Designing a minibinder for 7,8-dihydroneopterin aldolase

The target is 7,8-dihydroneopterin aldolase from a Gammaproteobacteria bacterium.

Target sequence: MDKIFLKNLEVETVIGIWEWEKRLPQKVVFDLELSTDIKVAADSDSIDDALDYKAVAKRIKAIVADHQFELIETLAETIAQTILNEFDVSWLKLKVSKPFAIRDSENVGLIIERTKQEA

Starting binder sequence: GLEEIEKQLRQAENFLEDFKAEVEEAKNSAENGGSASKEAILRNMEEDLESLEDYVEYLRQQRRRLLQ

Structure prediction before any mutation:
């Protein structure tokens, strides 16, 4: 399976259940793998035939800007379903990381793997 | 980079000072006319403060790593 990846996409946003988290933006980091078939784009050398990963990144930033999420689970699921529904992507893996407010750790996060559902 | 961490740290430390003042006001209110509701609010704010202090320390650690 061919994949395109977006690594270390950083977005500042409010996220979390704590009162301070609702008021003070934090840096949230996304790592994303997307299924794609590179053969058509490689044969034509045309950007029209390639997955528009720039648009994917832009869409993620828009989702984050348009909503205030408490749970990273909800944020991750919303992103995954949006990308699967709006782009020609049949499978994705998404990692969402936020600062972890306990000493001796750098961050906390989740990894989800999703496949587009067939009718 | 270092500039981004220092910006985040300034924002977080400024917010921490303001939030400490809010907690202190809540403490004064609970002591002077305390109710179960006010004391529950204070406990939640104190937990929030602890979480925020850990976040500020996280940012301080990130800055220290970049300065080494």
């Amino acid at each position: 399976m061919d994949k395109i990846f977006l690594k270390n996409l950083e977005v500042e946003t409010v996220i979390g259940i704590w009162e301070w988290e609702k008021r003070l933006p934090q840096k949230v980091v996304f790592d994303l793998e997307l299924s794609t078939d590179i053969k058509v784009a490689a044969d034509s050398d045309s950007i029209d035939d390639a997955l528009d990963y720039k648009a994917v990144a832009k869409r993620i930033k828009a989702i984050v800007a348009d909503h205030q999420f408490e749970l990273i689970e909800t944020l991750a699921e919303t992103i995954a379903q949006t990308i699967l529904n709006e782009f020609d992507v049949s499978w994705l893996k998404l990692k969402v990381s936020k600062p972890f407010a306990i000493r001796d750790s750098e961050n906390v996060g989740l990894i989800i793997e999703r496949t587009k559902q067939e009718a | 980079g270092l500039e981004e961490i220092e910006k985040q740290l300034r924002q977080a430390e400024n917010f921490l000072e303001d939030f400490k003042a809010e907690v202190e006001e809540a403490k004064n209110s609970a002591e002077n006319g305390g109710s179960a509701s006010k004391e529950a609010i204070l406990r939640n704010m104190e937990e929030d403060l602890e979480s925020l202090e850990d976040y500020v320390e996280y940012l301080r650690q990130q800055r220290r790593r970049l300065l080494q």

All structures and binding outcomes here are computed predictions, and none has been measured.

Q: How does Y58T affect binding to the target?

A: Predicted binding improves. In the binder's second helix, Y58 rests against target P99 and E106 and hydrogen-bonds to the E106 backbone. Threonine gives these up and sits against target F100, which binder I5, Y55 and L59 now reach too. Some packing is lost, including that of binder S51 with target W20 and binder Y55 with target P99. The smaller side chain probably lets both helices close around the F100 ring. This variant becomes the parent sequence, on which new substitutions are made and against which they are judged.

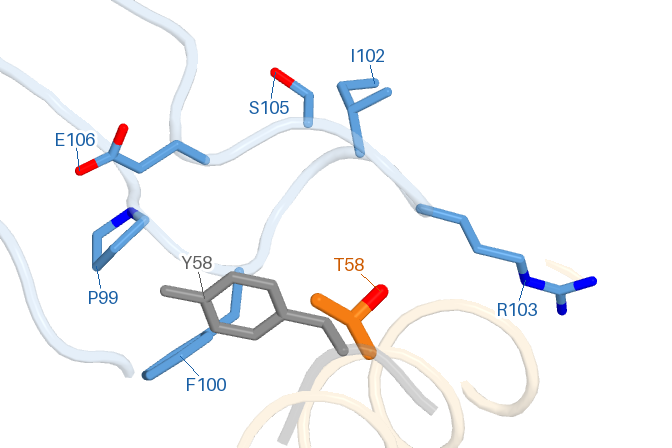
Y58T, with the old side chain in grey, the new one in orange, and target residues including P99, F100 and E106 in blue. Each close-up shows one of several predicted models, with close polar atoms joined by dashes; the text goes by what most predictions agree on, which may be fewer bonds.

Q: Does D48Q/L52W compromise binding?

A: Yes, predicted binding is severely compromised. In the parent's second helix, D48 lies against target W18 and E19 and hydrogen-bonds to the E19 backbone, while L52 touches target W20. The variant cannot be placed reliably on the target, so its contacts are unknown. Both replacements are larger and may crowd this patch, but their effects cannot be separated. Neither is kept.

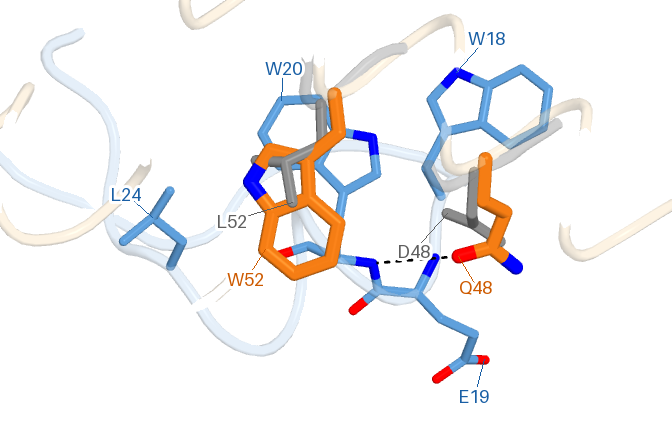
D48Q/L52W beside target W18, E19, W20 and L24.

Q: Before I put D48K on the order sheet, does it hurt binding?

A: Yes, binding is predicted to suffer badly, and again no trustworthy bound arrangement emerges. Aspartate is short and can accept hydrogen bonds from backbone NH groups, which plausibly suits its place beside target E19. Lysine is long and its charged tip can only donate them, so it probably cannot fill that role, however attractive the nearby glutamate looks. The binder keeps D48.

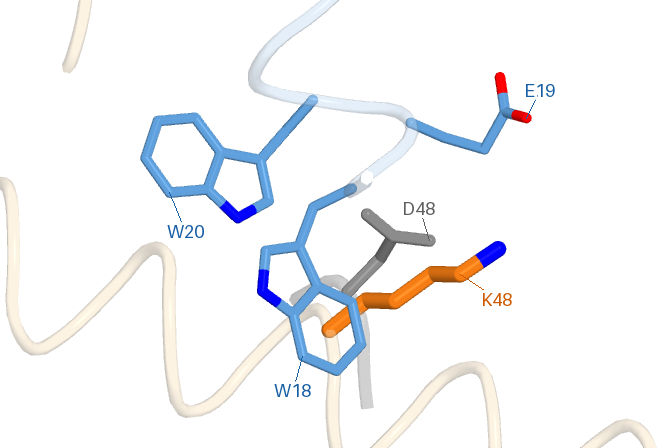
D48K with target W18, E19 and W20.

Q: What is the effect of E57Y/L59Y on binding?

A: Modelled binding suffers. Both second-helix positions keep their partners, 57 against target R103 and 59 against target F100. Binder Q8 gains a hydrogen bond to the backbone of target P25, and binder D54 meets R103. However, binder F15 and Y55 lose touch with target L24, and Y55 also leaves F100. The added bulk may disturb this hydrophobic packing, though neither tyrosine can be blamed individually. The parent sequence stands.

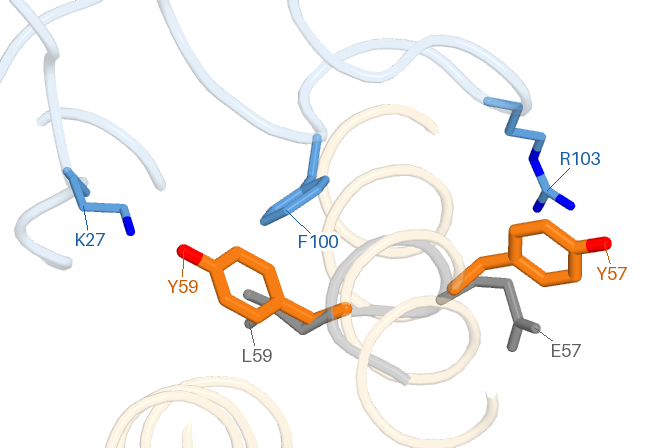
E57Y/L59Y near target K27, F100 and R103.

Q: Can you tell me if K27R in the binder compromises binding?

A: No, predicted binding is intact. Neither lysine nor arginine at this first-helix position makes a lasting contact with the target, and the positive charge is conserved. The substitution is not carried forward.

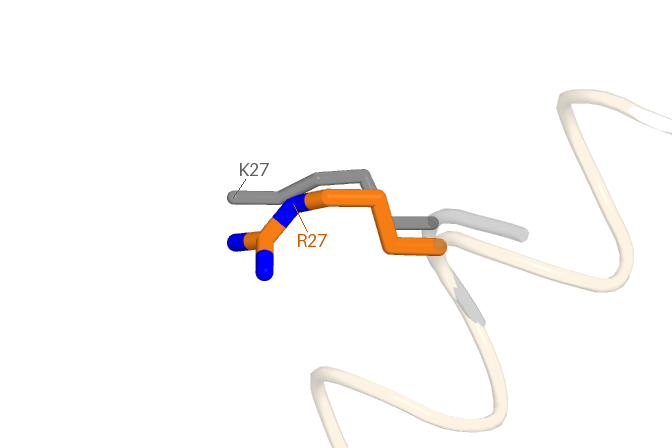
Binder K27R, with no target residue close enough to draw.

Q: Before I order L59H, does it hurt binding?

A: Yes, binding is expected to suffer. Histidine in the second helix still touches target F100, as leucine does, but binder Y55 loses its packing against target L24 and F100. The same losses appear in the variant containing L59Y, which suggests that a rigid ring with a polar group fits this hydrophobic cluster less well than leucine. The binder keeps L59.

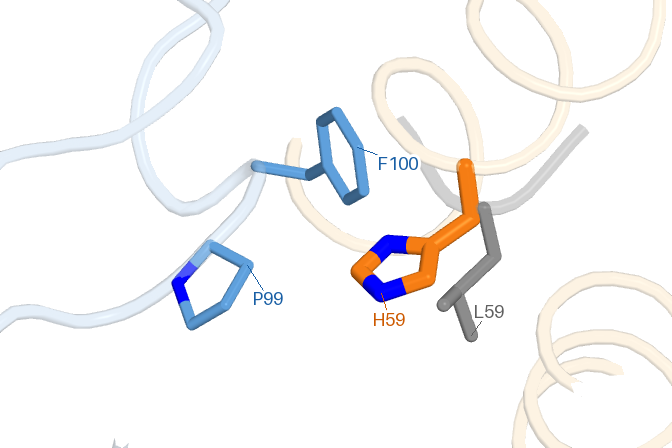
L59H next to target P99 and F100.

Q: How would you characterise the effect of E57Q?

A: Computed binding is essentially unaltered. The second-helix glutamate lies along target R103, whereas the uncharged glutamine only grazes it. Meanwhile, binder R65 gains a salt bridge with target D104. These changes may offset each other, or both may matter little. The parent sequence retains E57.

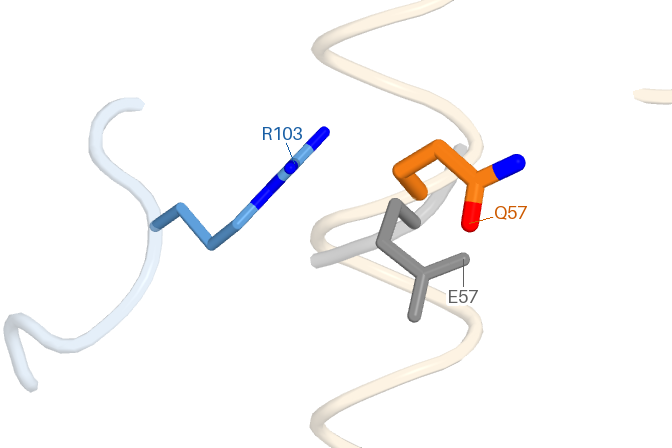
E57Q alongside target R103.

Q: Is binding compromised by E53S?

A: No, it is predicted to stay intact. Binder E53, in the second helix, only brushes target R103, and the shorter serine has no stable partner. So marginal a contact probably contributes little, despite the opposite charges. The parent sequence is unchanged.

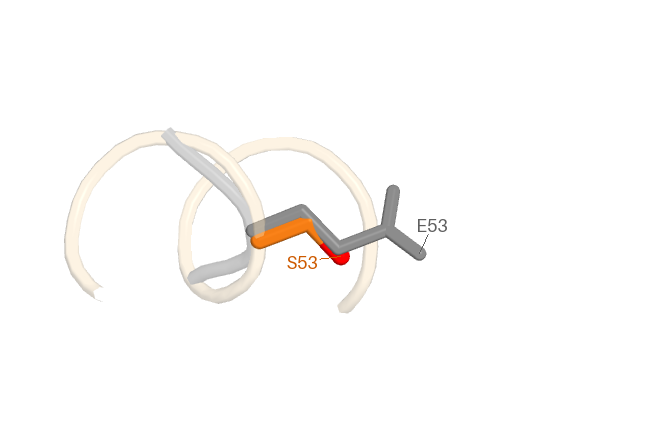
E53S, with no target residue near enough to show.

Q: Before Q8F goes on the order sheet, does it hurt binding?

A: No, it is actually predicted to help. In the binder's first helix, Q8 hardly reaches target E12, K27 and F100. Phenylalanine settles against all of them and against target Q26. Around it, binder K7 gains a salt bridge with target E12, binder E4 meets target K27, and binder Q61 meets target R103. The ring probably fills a loosely packed space, since it can lie against the carbon portions of polar side chains as well as another aromatic ring. Q8F joins Y58T in the parent sequence.

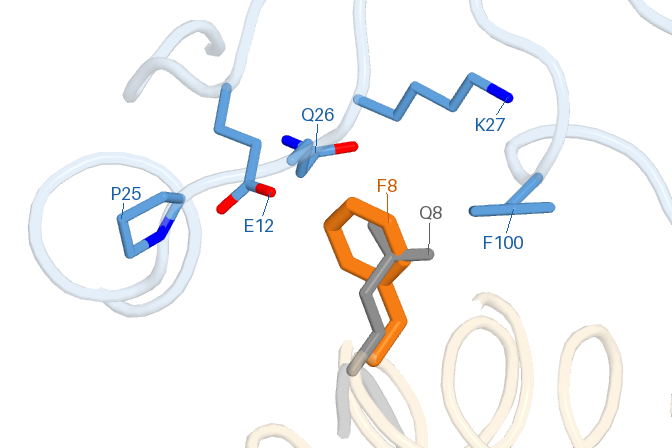
Q8F among target E12, P25, Q26, K27 and F100.

Q: What does Y55V do to binding?

A: Predicted binding suffers greatly. From the second helix, Y55 spans target W20, L24, Q26 and F100, while valine reaches only W20. The losses extend to the first helix, where binder F8 leaves target E12 and Q26, and binder K7 loses its salt bridge with E12. Tyrosine's reach appears to help seat both helices, something a short hydrophobic side chain may be unable to do. Y55 stays.

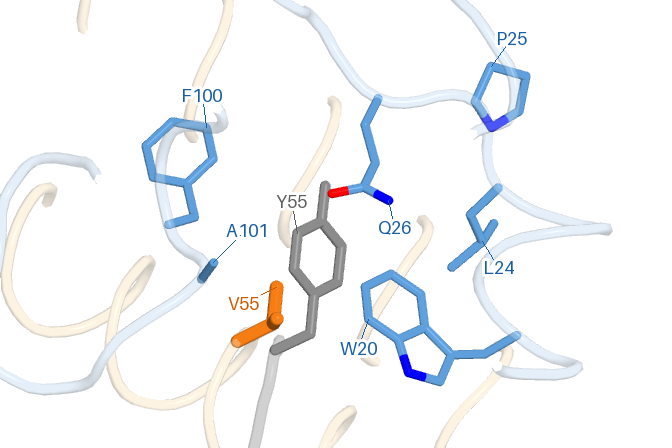
Y55V with target residues including W20, L24, Q26 and F100.

Q: Does Q11R/Q62R compromise binding?

A: It doesn't; it strengthens predicted binding. In the first helix, Q11 only skims target L24, whereas R11 forms a salt bridge with target E12. In the second, Q62 is in faint contact with target P99 and S105, whereas R62 hydrogen-bonds to their backbones. Arginine's length and positively charged, hydrogen-donating tip suit both a carboxylate and backbone carbonyls. The gains seem to outweigh the loss of contact between binder Y55 and target F100, though each substitution's share is unknown. Both enter the parent sequence.

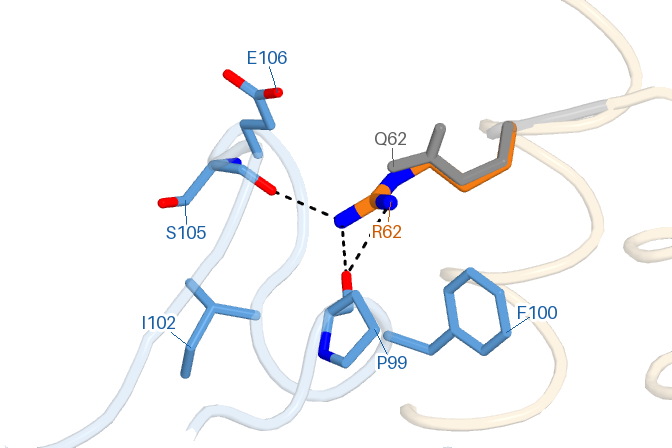
Q62R with target residues including P99, F100 and S105.

Q: If I order D18Q/K27R, should I expect it to hurt binding?

A: No, the prediction is essentially neutral. These positions in the binder's first helix have no persistent target contact before or after the change, which probably explains why removing a negative charge matters so little. Neither substitution is adopted.

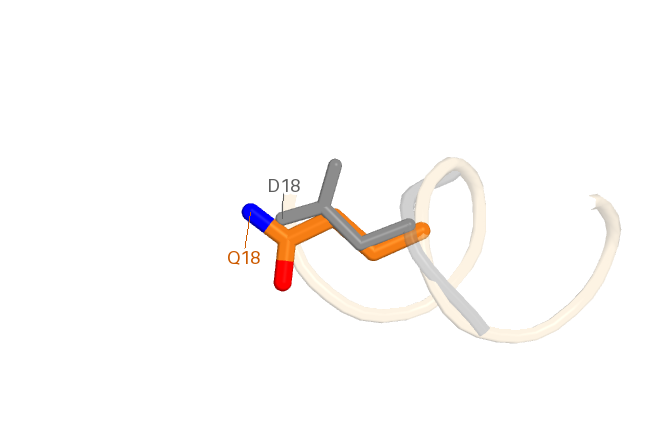
Binder D18Q, with no target residue within drawing range.

Q: How does I41R affect binding?

A: Modelled binding is about the same. Replacing a hydrophobic side chain with a charged one is a big chemical change, but neither residue engages the target from this part of the second helix. The binder keeps I41.

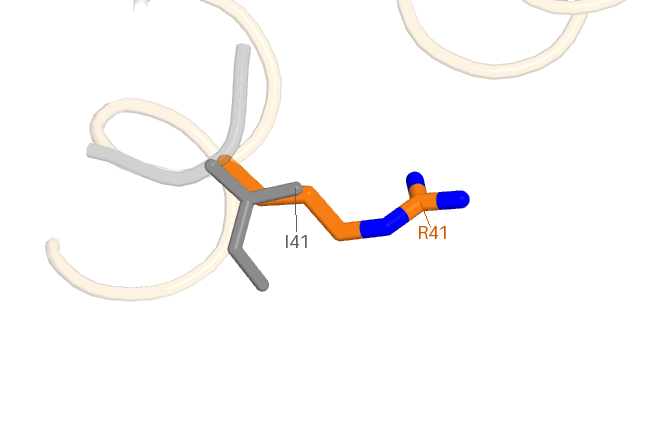
I41R, with no target residue close enough to appear.

Q: Would D48S compromise binding?

A: No, binding is computed to remain intact. In the current parent, D48 hydrogen-bonds to the backbones of target E19 and W20. Serine preserves these bonds and the packing with target W18, though it no longer lies against E19. Binder F19 picks up contact with target E19, while binder Y55 loses target L24. Set beside D48K, this suggests that position 48 needs a short hydrogen-bonding side chain and can do without a negative charge. With no clear gain, D48 stays.

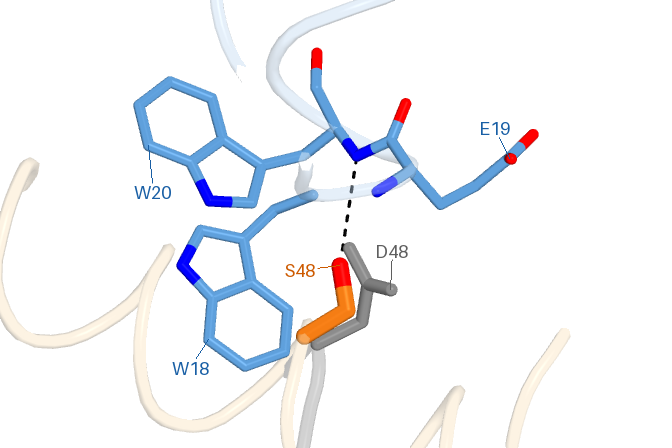
D48S beside target W18, E19 and W20.

Q: Before I add S51W/T58Q to the order, does it hurt binding?

A: Yes, predicted binding suffers. Binder S51 hydrogen-bonds to target W18 and W20; tryptophan lies against both but forms neither bond. Further along the second helix, Q58 keeps threonine's contacts with target F100 and R103. Binder R62 gains contact with F100, but binder Q61 loses its hydrogen bonds to target D104. Extra packing may be poor compensation for these polar interactions, although the cost cannot be assigned to either substitution alone. Both are left out.

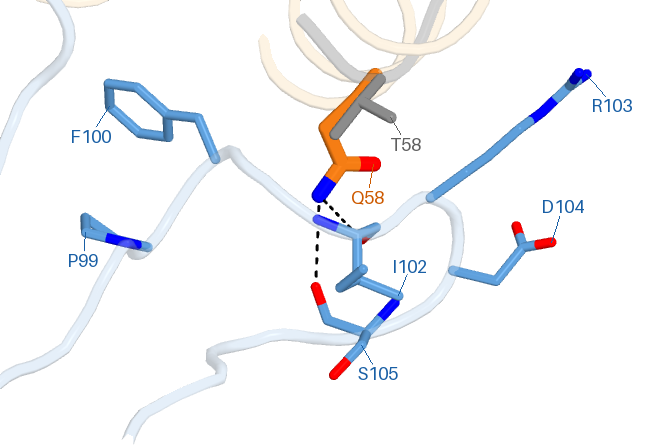
T58Q with target residues including F100, R103 and D104.

Q: What effect does A26Q have on binding?

A: Binding is expected to be practically unaltered. Binder A26, in the first helix, makes no sustained contact with the target, and the longer, polar glutamine finds no partner there either. The parent sequence stays as it is.

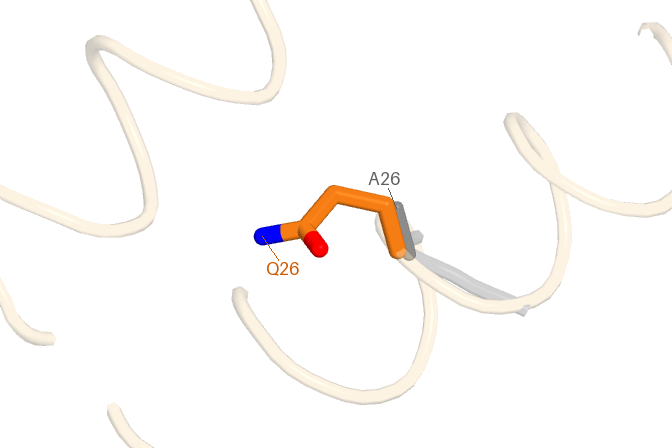
Binder A26Q, with no target residue near enough to draw.

Q: Can you tell me whether E47G/D48S compromises binding?

A: No, predicted binding holds. In the second helix, E47 leans on target W18, which glycine scarcely reaches, while S48 again preserves aspartate's hydrogen bonds to the backbones of target E19 and W20. Binder F19 gains contact with E19, and binder Y55 trades target L24 for F100. Since D48S alone is also neutral, the E47 side chain appears dispensable here. The pair is not carried forward.

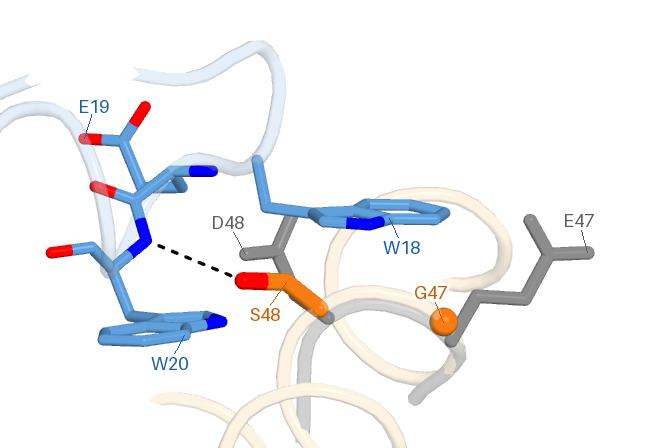
E47G/D48S near target W18, E19 and W20.

Q: Before I put Y55L on the order sheet, does it hurt binding?

A: Yes, predicted binding suffers severely. In the current parent, Y55 covers target W20, L24 and Q26, and leucine, like valine, holds on to W20 alone. Binder F8 picks up target L24 but leaves target E12 and K27, and binder K7 again loses its salt bridge with E12. With two aliphatic replacements faring so poorly, the position probably needs the length or flat ring of tyrosine as well as hydrophobic character. The binder keeps Y55.

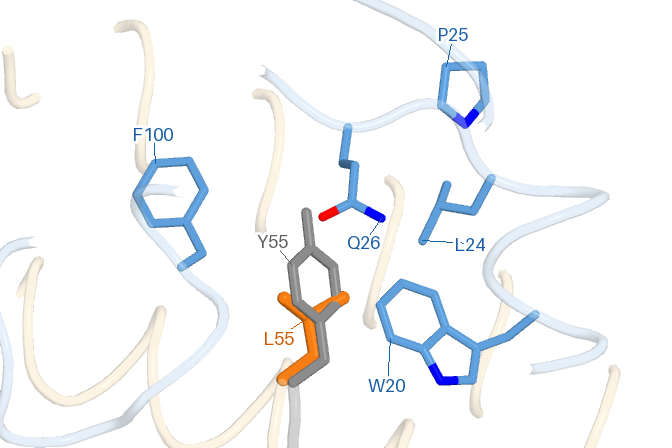
Y55L with target residues including W20, L24 and Q26.

Q: How does I41R/D48S affect binding?

A: It is modelled as essentially neutral, like each substitution alone. Binder position 41 remains out of contact, and S48 keeps the packing with target W18 and the backbone bonds to target E19 and W20. Binder F19 again meets E19, and binder Y55 again exchanges target L24 for F100. Binder E22 also comes close to the like-charged target E19, with no evident net cost. The parent sequence is retained.

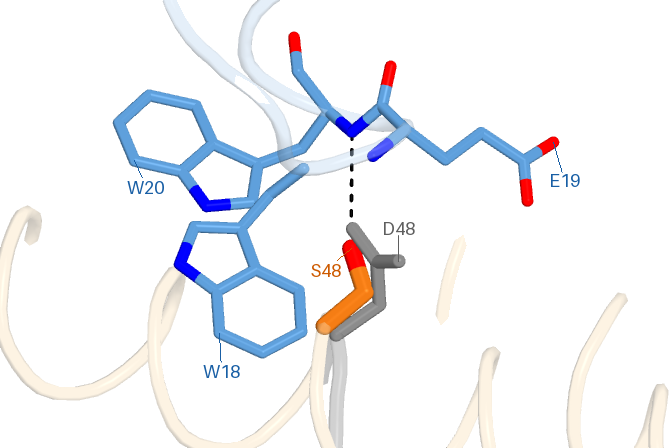
The D48S substitution of I41R/D48S, beside target W18, E19 and W20.

The best design overall carries Q8F/Q11R/Y58T/Q62R. It is predicted to bind far better than the starting binder, and its interface is modelled with confidence.

Final binder sequence: GLEEIEKFLRRAENFLEDFKAEVEEAKNSAENGGSASKEAILRNMEEDLESLEDYVETLRQRRRRLLQ

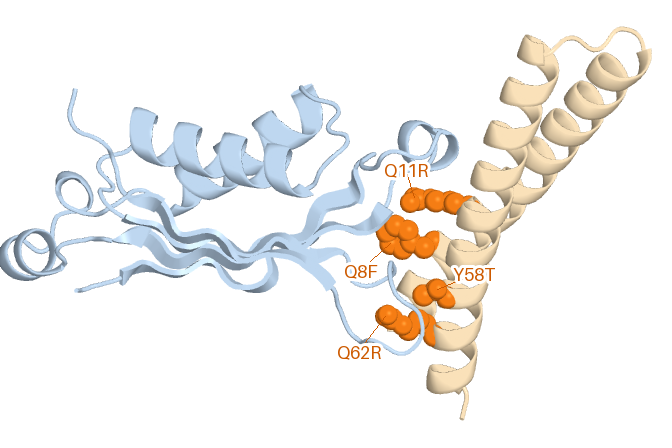
The whole final complex, with the target in pale blue, the binder in pale orange, and the side chains changed by Q8F/Q11R/Y58T/Q62R as orange spheres.

For this target, the predictions favour a binder whose two helices share a hydrophobic and aromatic contact surface. Binder Y55 reaches across target W20, L24 and Q26, while binder F8 lies among target E12, Q26, K27 and F100. Around F100, they prefer a compact threonine to tyrosine at binder position 58, and leucine to histidine at 59. Binder I5, F15 and L52 add hydrophobic contacts, though none is tested alone.

Around that surface, they favour polar side chains of a suitable length. Beside target W18, E19 and W20, this means short hydrogen-bonding residues: aspartate or serine at binder position 48, and probably serine at 51. Long arginines at binder positions 11 and 62 help as a pair, one meeting target E12 and the other the backbones of target P99 and S105. The hydrogen bonds from binder Q61 to target D104 may also be worth preserving.

The predictions argue most strongly against valine or leucine at binder position 55, lysine at 48 and the D48Q/L52W pair. They also disfavour L59H, E57Y/L59Y and S51W/T58Q. The substitutions tried at binder positions 18, 26, 27, 41, 47 and 53, along with E57Q, make little difference to expected binding.